# A nanobody interface with a Niabella addiction module component

The starting design is a nanobody (VHH) that sits against a helical surface of an addiction module component from Niabella. The target sequence may represent just one domain of that protein.

Target: MENNRNNERIVSLQLSNDEAIVLLEWLINFNQEEHSGLFEDQSEKRALWNLEALLEKNVTEILNPDYLEILAKARERLRDDA

Starting design: QVQLQESGGGLVQAGGSLRLSCAASGTLSGLRYIGWYRQAPGKEREFVATIFRYGVLLYADSVKGRFTISRDNAKNTVYLQMNSLKPEDTAVYYCAVVADNPIVPGSLDVYWGQGTQVTVSS

Co-folded model of the target and the binder:
């Protein structure tokens, strides 16, 4: 009898390029600070750190010399109207 | 406030290896990434490899499997181990650090080293 341990489930999500850029910038700043009382369990912090890492691997705009301009335009496109 | 000191360049035969070092002095608060770039004569500077502050590694396709970026447990030093070197790897290699500006919110500081020549003879 053979046990199979390869039943890990992967959840795939799609973000627009603008969403990924803005979310990555927010996570970079958020994960650098302590947020006393915000988290119920450390696994929530781990999930956010892992999300930042995934976005870093996929959002090459962060390496662009013009990143801040790219970010500003992404924010403008996503922002709700005032 | 951050100074970068590069070393390890030189002349090597094709198939050989070199290890580049980049020592950063000063405080690296707000660090985003430390990376290596290169510029061959007549070409634009191109990305080689980077390490993000929490350890995510990225490589250019042209160097994957041959180059390894690492950060020593020793403070503020990043290495680029270059194996199986080819003549097309000949370039000036630059270390770069990108961090949040501690004085002007929303700004980034970009620090570059002076560059180190890598020459791969055929």
């Amino acid at each position: 009898m053979e046990n199979n341990r390869n039943n890990e489930r992967i959840v795939s999500l799609q973000l627009s390029n603008d969403e990924a850029i803005v979310l990555l910038e927010w996570l970079i700043n958020f994960n650098q600070e302590e947020h006393s009382g915000l988290f119920e369990d450390q696994s929530e912090k781990r999930a956010l750190w892992n999300l930042e890492a995934l976005l870093e691997k996929n959002v090459t705009e962060i390496l662009n010399p013009d990143y801040l301009e790219i970010l500003a335009k992404a924010r403008e496109r996503l922002r709700d109207d005032a | 406030q951050v100074q970068l000191q590069e070393s390890g360049g030189g002349l090597v035969q094709a198939g050989g290896s070199l290890r580049l070092s980049c020592a950063a002095s000063g405080t690296l608060s707000g660090l985003r990434y430390i990376g290596w770039y290169r510029q061959a004569p007549g070409k634009e500077r191109e990305f080689v490899a980077t390490i993000f502050r929490y350890g995510v590694l990225l490589y250019a396709d042209s160097v994957k499997g041959r180059f390894t970026i690492s950060r020593d447990n020793a403070k503020n030093t990043v290495y680029l181990q270059m194996n199986s070197l080819k003549p097309e790897d000949t370039a000036v290699y630059y270390c770069a650090v990108v961090a949040d500006n501690p004085i002007v919110p929303g700004s980034l500081d970009v620090y570059w080293g002076q560059g180190t020549q890598v020459t791969v003879s055929s």

All structures and binding effects here come from a computational model's assessment of the interface, not from measurement. Numbering is sequential along each chain and follows no antibody scheme.

The binder's CDR2 supplies much of the interface, with Phe52 against target Glu56 and Ile62, and Arg53 in a salt bridge with target Glu52. Binder Tyr33, Phe47 and Thr50 gather around target Leu63. From CDR1, Arg32 pairs with target Glu25, while in CDR3, Asp100 hydrogen-bonds to target Gln32 and Leu108 rests on target Leu68.

Each variant is made from and compared with the working design, meaning the best design so far.

## CDR2 and the patch around target Leu63

The first variant changes binder Phe52 to Ile, replacing the ring that lies against target Glu56 and Ile62. Predicted affinity is much lower. The model cannot place this binder with confidence, so there are no new contacts to interpret. A shorter, branched side chain may be unable to cover the same surface as the flat ring.

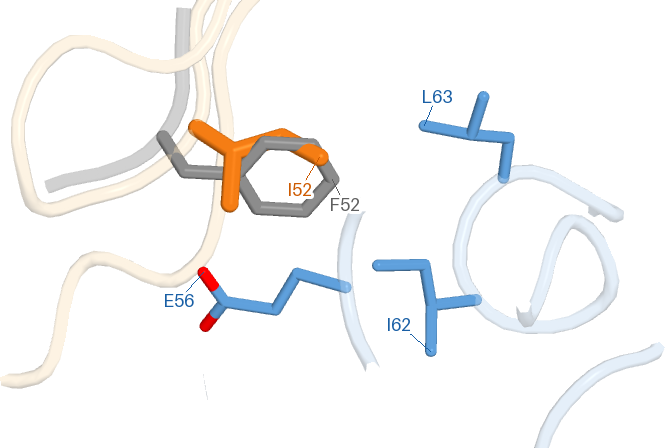
Phe52 to Ile, with the old side chain in gray, the new one in orange, and target Glu56, Ile62 and Leu63 in blue. Only one of the repeated predictions is pictured each time, with dashes for its possible hydrogen bonds; the text counts only contacts that most of the models share.

Binder Tyr54 to Pro is paired with Val56 to Leu. The tyrosine hydrogen-bonds to the backbone of target Asn31 and touches Glu52, while the valine meets target Ala53 and Lys57. The pair is predicted to be strongly deleterious, and no reliable bound arrangement emerges. Proline could distort the loop or leucine could crowd the helix, but their effects cannot be separated.

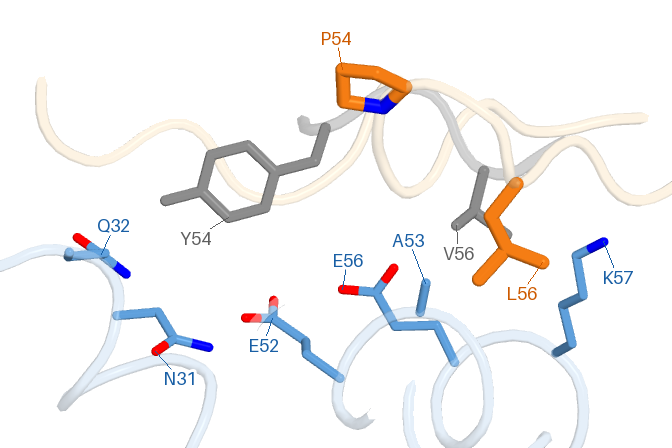
Tyr54 to Pro and Val56 to Leu, overlaid on the working design's pose, with target Asn31, Glu52, Ala53 and Lys57.

The next variant combines binder Tyr33 to Ser with Phe52 to Trp. Tyr33 contacts target Leu63, and Phe52 contacts target Glu56 and Ile62. This variant underperforms badly in silico, with an uncertain position on the target. Serine may leave Leu63 poorly covered, and tryptophan may be too large for its site.

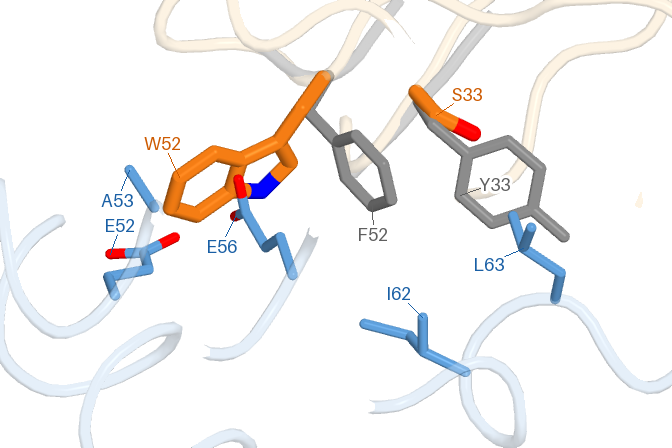
Tyr33 to Ser and Phe52 to Trp, overlaid on the working design's pose, with target Glu56, Ile62 and Leu63.

Binder Tyr33 to Trp, Tyr54 to Asn and Gly106 to Ile come together. On the target, Tyr33 touches Leu63, Tyr54 engages Asn31 and Glu52, and Gly106 only grazes Leu68. The combination is predicted to weaken binding. With no dependable complex to inspect, added bulk, lost aromatic packing and a less flexible CDR3 all remain possible causes.

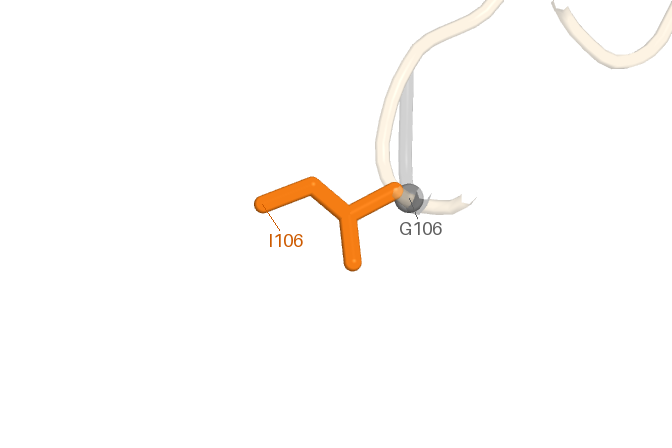
Gly106 to Ile, overlaid on the working design's pose, with no target residue near enough to be drawn.

Binder Thr50 to Val alters another side chain resting on target Leu63. The change is predicted to be beneficial and enters the working design. Valine keeps the Leu63 contact, although binder Leu58 loses its packing against target Lys57. Swapping a hydroxyl for a methyl preserves the shape and probably gives the nonpolar leucine a better partner, since burying a hydroxyl costs it its interactions with water.

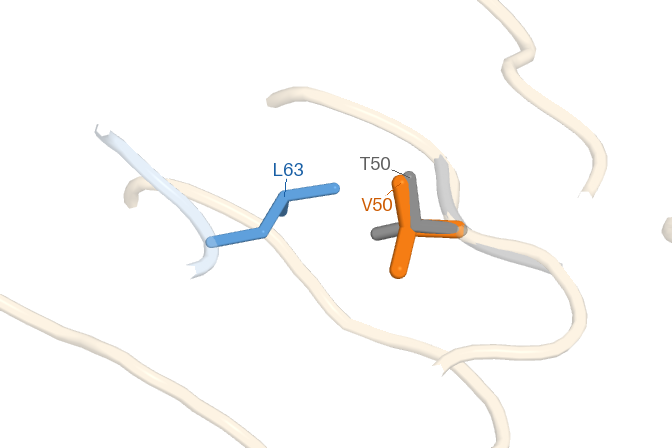
Thr50 to Val beside target Leu63.

## The loops facing target Glu25 to Gln32 and Glu52 to Lys57

Binder Leu31 to Ile accompanies Val56 to Thr. Leu31 has no consistent target contact, and Val56 lies against target Ala53 and Lys57. The pair is predicted to be neutral and is not kept. Ile31 also lacks a steady partner, while Thr56 hydrogen-bonds to target Glu56 and touches Glu56 and Lys57. The new bond may only repay the cost of burying a polar group.

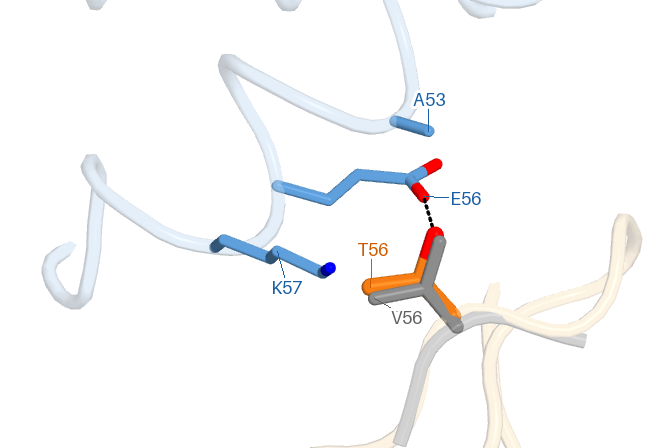
Val56 to Thr with target Ala53, Glu56 and Lys57.

Another variant joins binder Leu31 to Ile with Tyr54 to Val and Asp100 to Asn. In the working design, Leu31 has no stable contact, Tyr54 rests on target Glu52, and Asp100 hydrogen-bonds to target Gln32. Predicted affinity is higher, and all three changes are carried forward.

The Ile31 backbone now bonds to target Gln32, Val54 meets target Glu52 and Ala53, and Asn100 bonds to target Asn29 and Gln32. Elsewhere, binder Arg32 gains a hydrogen bond to target Asn29, Phe52 reaches target Leu63, and Val56 reaches target Glu56. An amide can both donate and accept hydrogen bonds, and shedding a negative charge may suit this acidic target, but no single change can be credited.

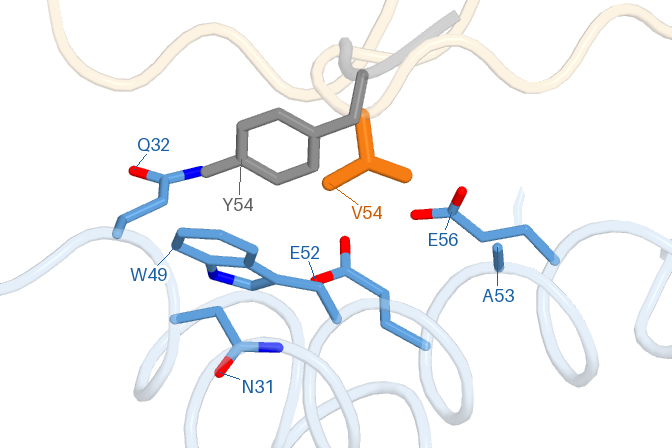
Tyr54 to Val with target Asn31, Trp49, Glu52 and Ala53.

Binder Gly30 to Ser is combined with Phe52 to Lys. The glycine brushes target Gln32, and the phenylalanine now spans target Glu56, Ile62 and Leu63. This variant is expected to be a far weaker binder, and the model finds no convincing placement. Although lysine could in principle pair with Glu56, its charge is probably unwelcome beside Ile62 and Leu63. The serine may also contribute.

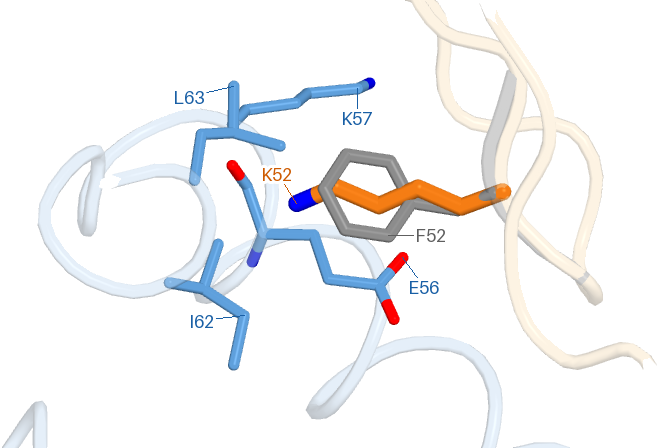
Phe52 to Lys, overlaid on the working design's pose, with target Glu56, Lys57, Ile62 and Leu63.

Binder Arg32 to Lys comes with Phe52 to Val. The arginine forms a salt bridge with target Glu25, lies on Ile28 and hydrogen-bonds to Asn29, while the ring covers target Glu56, Ile62 and Leu63. Together the changes are predicted to weaken binding greatly, leaving the bound geometry unresolved. Lysine keeps the charge without arginine's broad hydrogen-bonding group, and valine offers much less surface than phenylalanine. Either loss could matter.

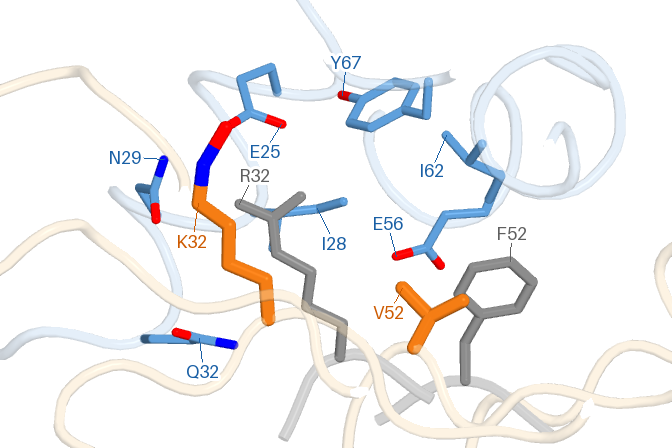
Arg32 to Lys and Phe52 to Val with target Glu25, Ile28, Asn29, Glu56 and Ile62.

Within the binder's CDR1, Gly30 to Val, Arg32 to Asn and Tyr33 to Phe are made together. On the target, Gly30 skims Gln32, Arg32 engages Glu25, Ile28 and Asn29, and Tyr33 touches Leu63. Predicted affinity is sharply lower, and no trustworthy complex results. Loss of the salt bridge is a plausible cause, though the other changes could disturb the loop.

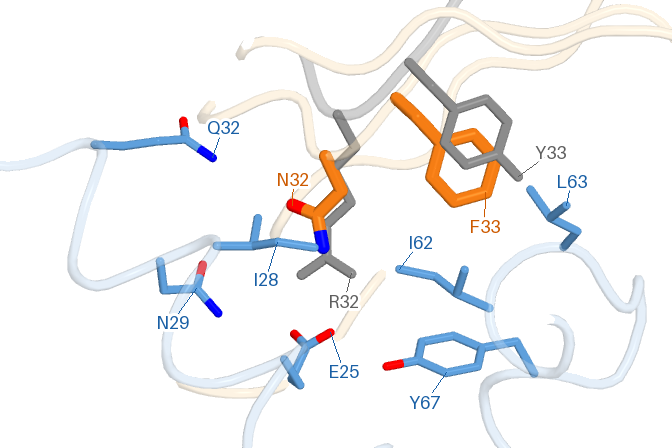
Arg32 to Asn and Tyr33 to Phe with target Glu25, Ile28, Asn29 and Leu63.

Binder Leu58 to Asn replaces a side chain in only glancing contact with target Glu56, Lys57 and Leu63. The variant underperforms in silico. Asn58 bonds to the backbone of target Glu56 and touches Lys57, the backbone of binder Leu57 bonds to target Lys57, and binder Leu108 reaches target Tyr67. However, binder Val54 loses its hold on target Glu52 and Ala53, which may outweigh those gains.

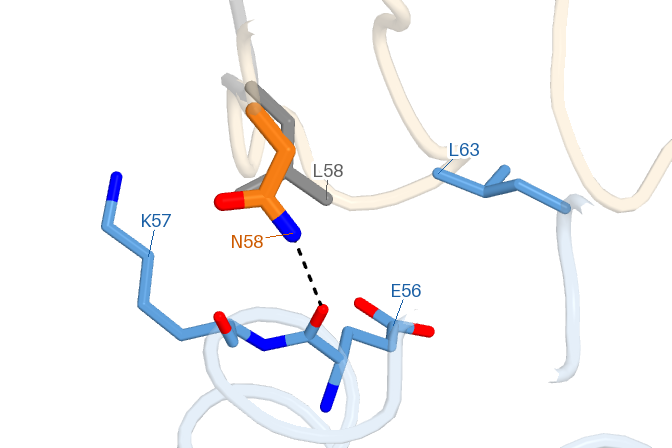
Leu58 to Asn with target Glu56, Lys57 and Leu63.

Binder Asn100 to Tyr exchanges the amide that hydrogen-bonds to target Asn29 and Gln32 for an aromatic ring. The change is predicted to be strongly deleterious. Tyrosine leans on Asn29 and makes neither bond, suggesting that this site rewards a compact, well-placed polar group more than extra surface.

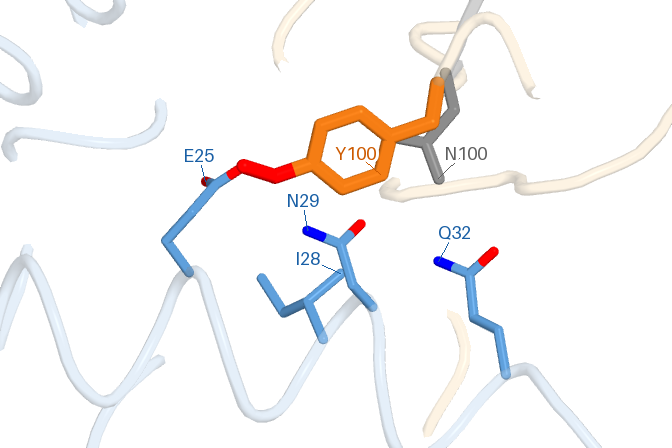
Asn100 to Tyr with target Glu25, Ile28, Asn29 and Gln32.

Binder Arg32 to Tyr acts on the residue that pairs with target Glu25 and also contacts Ile28 and Asn29. A weaker binder is expected. Tyrosine hydrogen-bonds to target Glu25 and Asn29 and lies against Glu25, Ile28 and Ile62. Contacts also appear elsewhere with target Asn31, Gln32 and Tyr67, while binder Phe52 loses target Leu63. These additions apparently fail to make up for a positive charge beside Glu25.

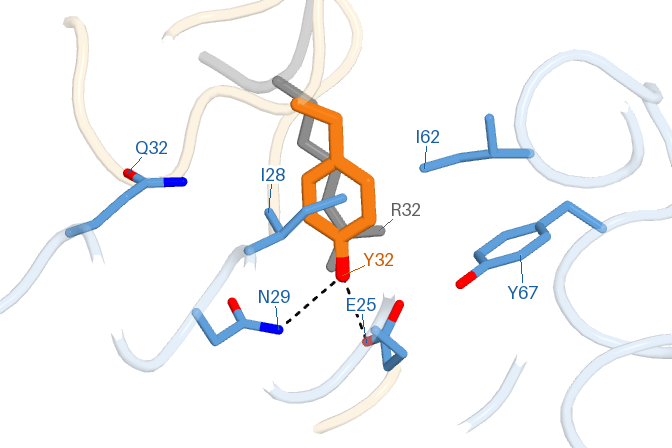
Arg32 to Tyr with target Glu25, Ile28, Asn29 and Ile62.

Binder Phe52 to Leu puts an aliphatic side chain where the ring covers target Glu56, Ile62 and Leu63. Predicted affinity is far lower. Leucine retains Glu56 and Ile62 but misses Leu63, and the hydrogen bonds from binder Ile31 to target Gln32 and from binder Arg32 to target Asn29 disappear. As with isoleucine, hydrophobicity alone seems insufficient, and the ring's shape may help seat the binder.

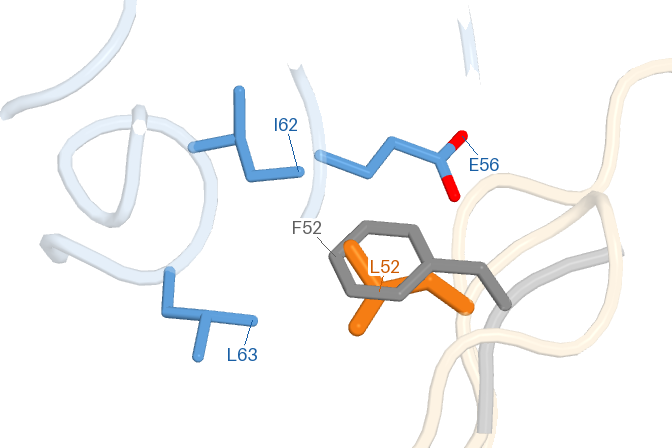
Phe52 to Leu with target Glu56, Ile62 and Leu63.

## The CDR2 turn and the interface rim

Binder Val56 to Thr is paired with Ala99 to Met. The valine touches target Ala53, Glu56 and Lys57, while the alanine has no regular target contact. The pair is predicted to strengthen binding, and both changes join the working design.

Thr56 keeps valine's packing and adds a hydrogen bond to target Glu56, whereas Met99 finds no steady partner on the target. Binder Arg53 bonds to the backbone of target Asn31, and binder Leu57 and Leu58 engage target Lys57 through a backbone hydrogen bond and packing, respectively. Binder Arg32 loses target Asn29, and Phe52 loses target Leu63. Threonine's hydroxyl may help, but the same change was part of a neutral pair earlier, so the altered background or an indirect effect of methionine could be responsible.

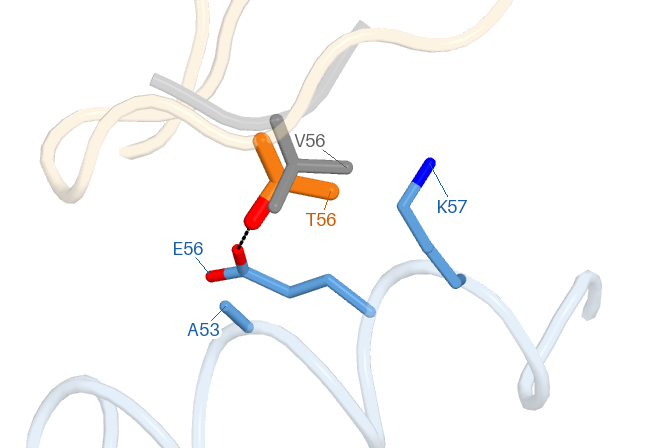
Val56 to Thr with target Ala53, Glu56 and Lys57.

Binder Val54 to Leu, Leu57 to Met and Ser107 to Gly form the next variant. Val54 rests on target Glu52 and Ala53, the Leu57 backbone bonds to target Lys57, and Ser107 grazes target Leu68. Predicted affinity is essentially unchanged, so the working design stays. Leu54 keeps target Glu52 and trades Ala53 for Trp49, Met57 has no lasting contact, and Gly107 remains marginal. Small gains and losses may cancel.

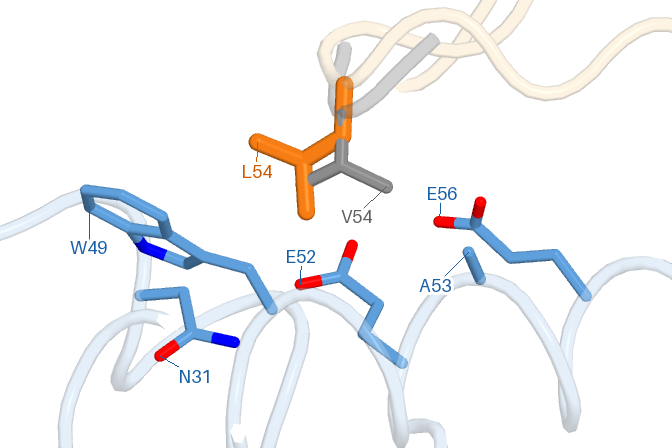
Val54 to Leu with target Trp49, Glu52 and Ala53.

Binder Val50 to Tyr is combined with Val54 to Ile and Leu57 to Arg. On the target, Val50 touches Leu63, Val54 touches Glu52 and Ala53, and Leu57 bonds through its backbone to Lys57. The set is predicted to be deleterious. Tyr50 still meets Leu63 and Ile54 adds target Glu56, but Arg57 loses the backbone bond. Crowding by tyrosine is possible, although the contacts do not identify the cause.

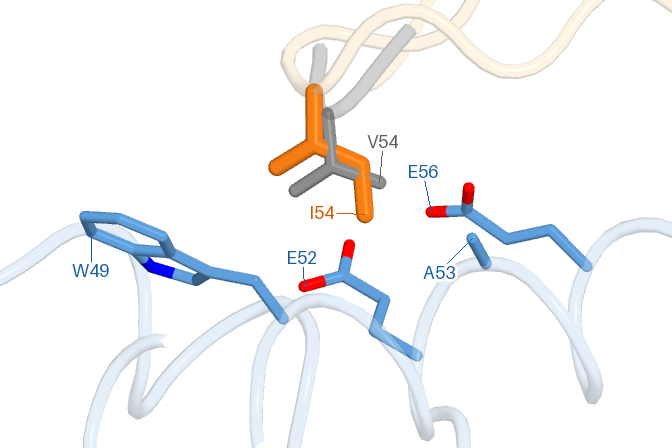
Val54 to Ile with target Trp49, Glu52, Ala53 and Glu56.

Binder Gly30 to Leu adds a side chain at a position that hardly reaches target Gln32. The change is predicted to be neutral and is not adopted. The Leu30 backbone hydrogen-bonds to Gln32, while binder Leu57 loses its bond to target Lys57. These may offset each other, and the new side chain itself gains no packing against the target.

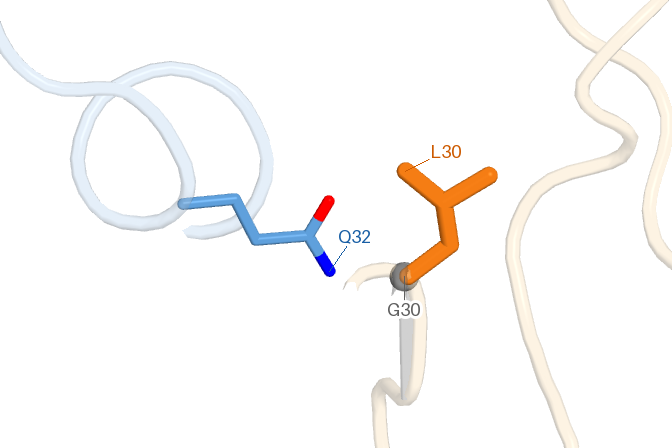
Gly30 to Leu beside target Gln32.

## The whole interface

The best design overall carries Leu31 to Ile, Thr50 to Val, Tyr54 to Val, Val56 to Thr, Ala99 to Met and Asp100 to Asn. It far outperforms the starting design in silico, and its interface is predicted with moderate confidence.

Final design: QVQLQESGGGLVQAGGSLRLSCAASGTLSGIRYIGWYRQAPGKEREFVAVIFRVGTLLYADSVKGRFTISRDNAKNTVYLQMNSLKPEDTAVYYCAVVMNNPIVPGSLDVYWGQGTQVTVSS

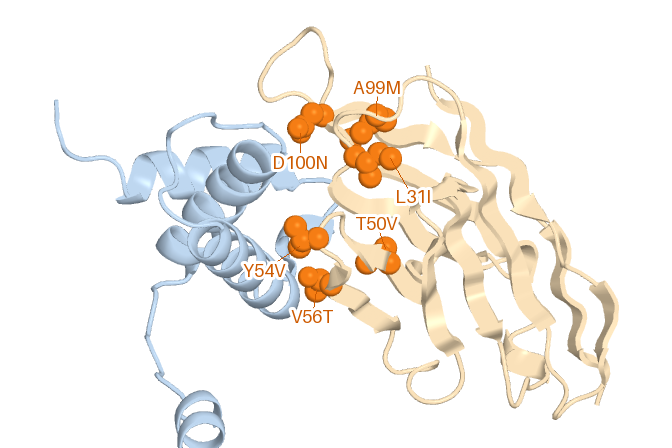
The final complex, with the target in pale blue, the binder in pale orange, and side chains that differ from the start as orange spheres.

The predictions favor a closely fitted nonpolar center over target Ile62 and Leu63, built from binder Phe52, Tyr33, Phe47 and Val50, with Leu108 covering target Leu68. Phenylalanine is strongly preferred at position 52, where even isoleucine or leucine alone is predicted to be very costly. At position 50, valine is favored over threonine. The evidence for Tyr33 is less direct because it is only changed alongside other residues.

Around that center, the predictions favor a positively charged Arg32 facing target Glu25 and a compact hydrogen-bonding residue such as Asn100 facing target Asn29 and Gln32. Binder Arg53 and the Ile31 backbone engage the same helix. Small, branched Val54 and Thr56 fit the target surface from Glu52 to Lys57, though neither benefit is isolated. Binder position 30 appears to tolerate a larger side chain.

The changes to avoid, on these predictions, are replacing the binder's ring at 52, removing the charge at 32, putting a bulky aromatic at 100 and swapping Leu58 for asparagine. An added hydrogen bond at the rim does not by itself raise predicted affinity.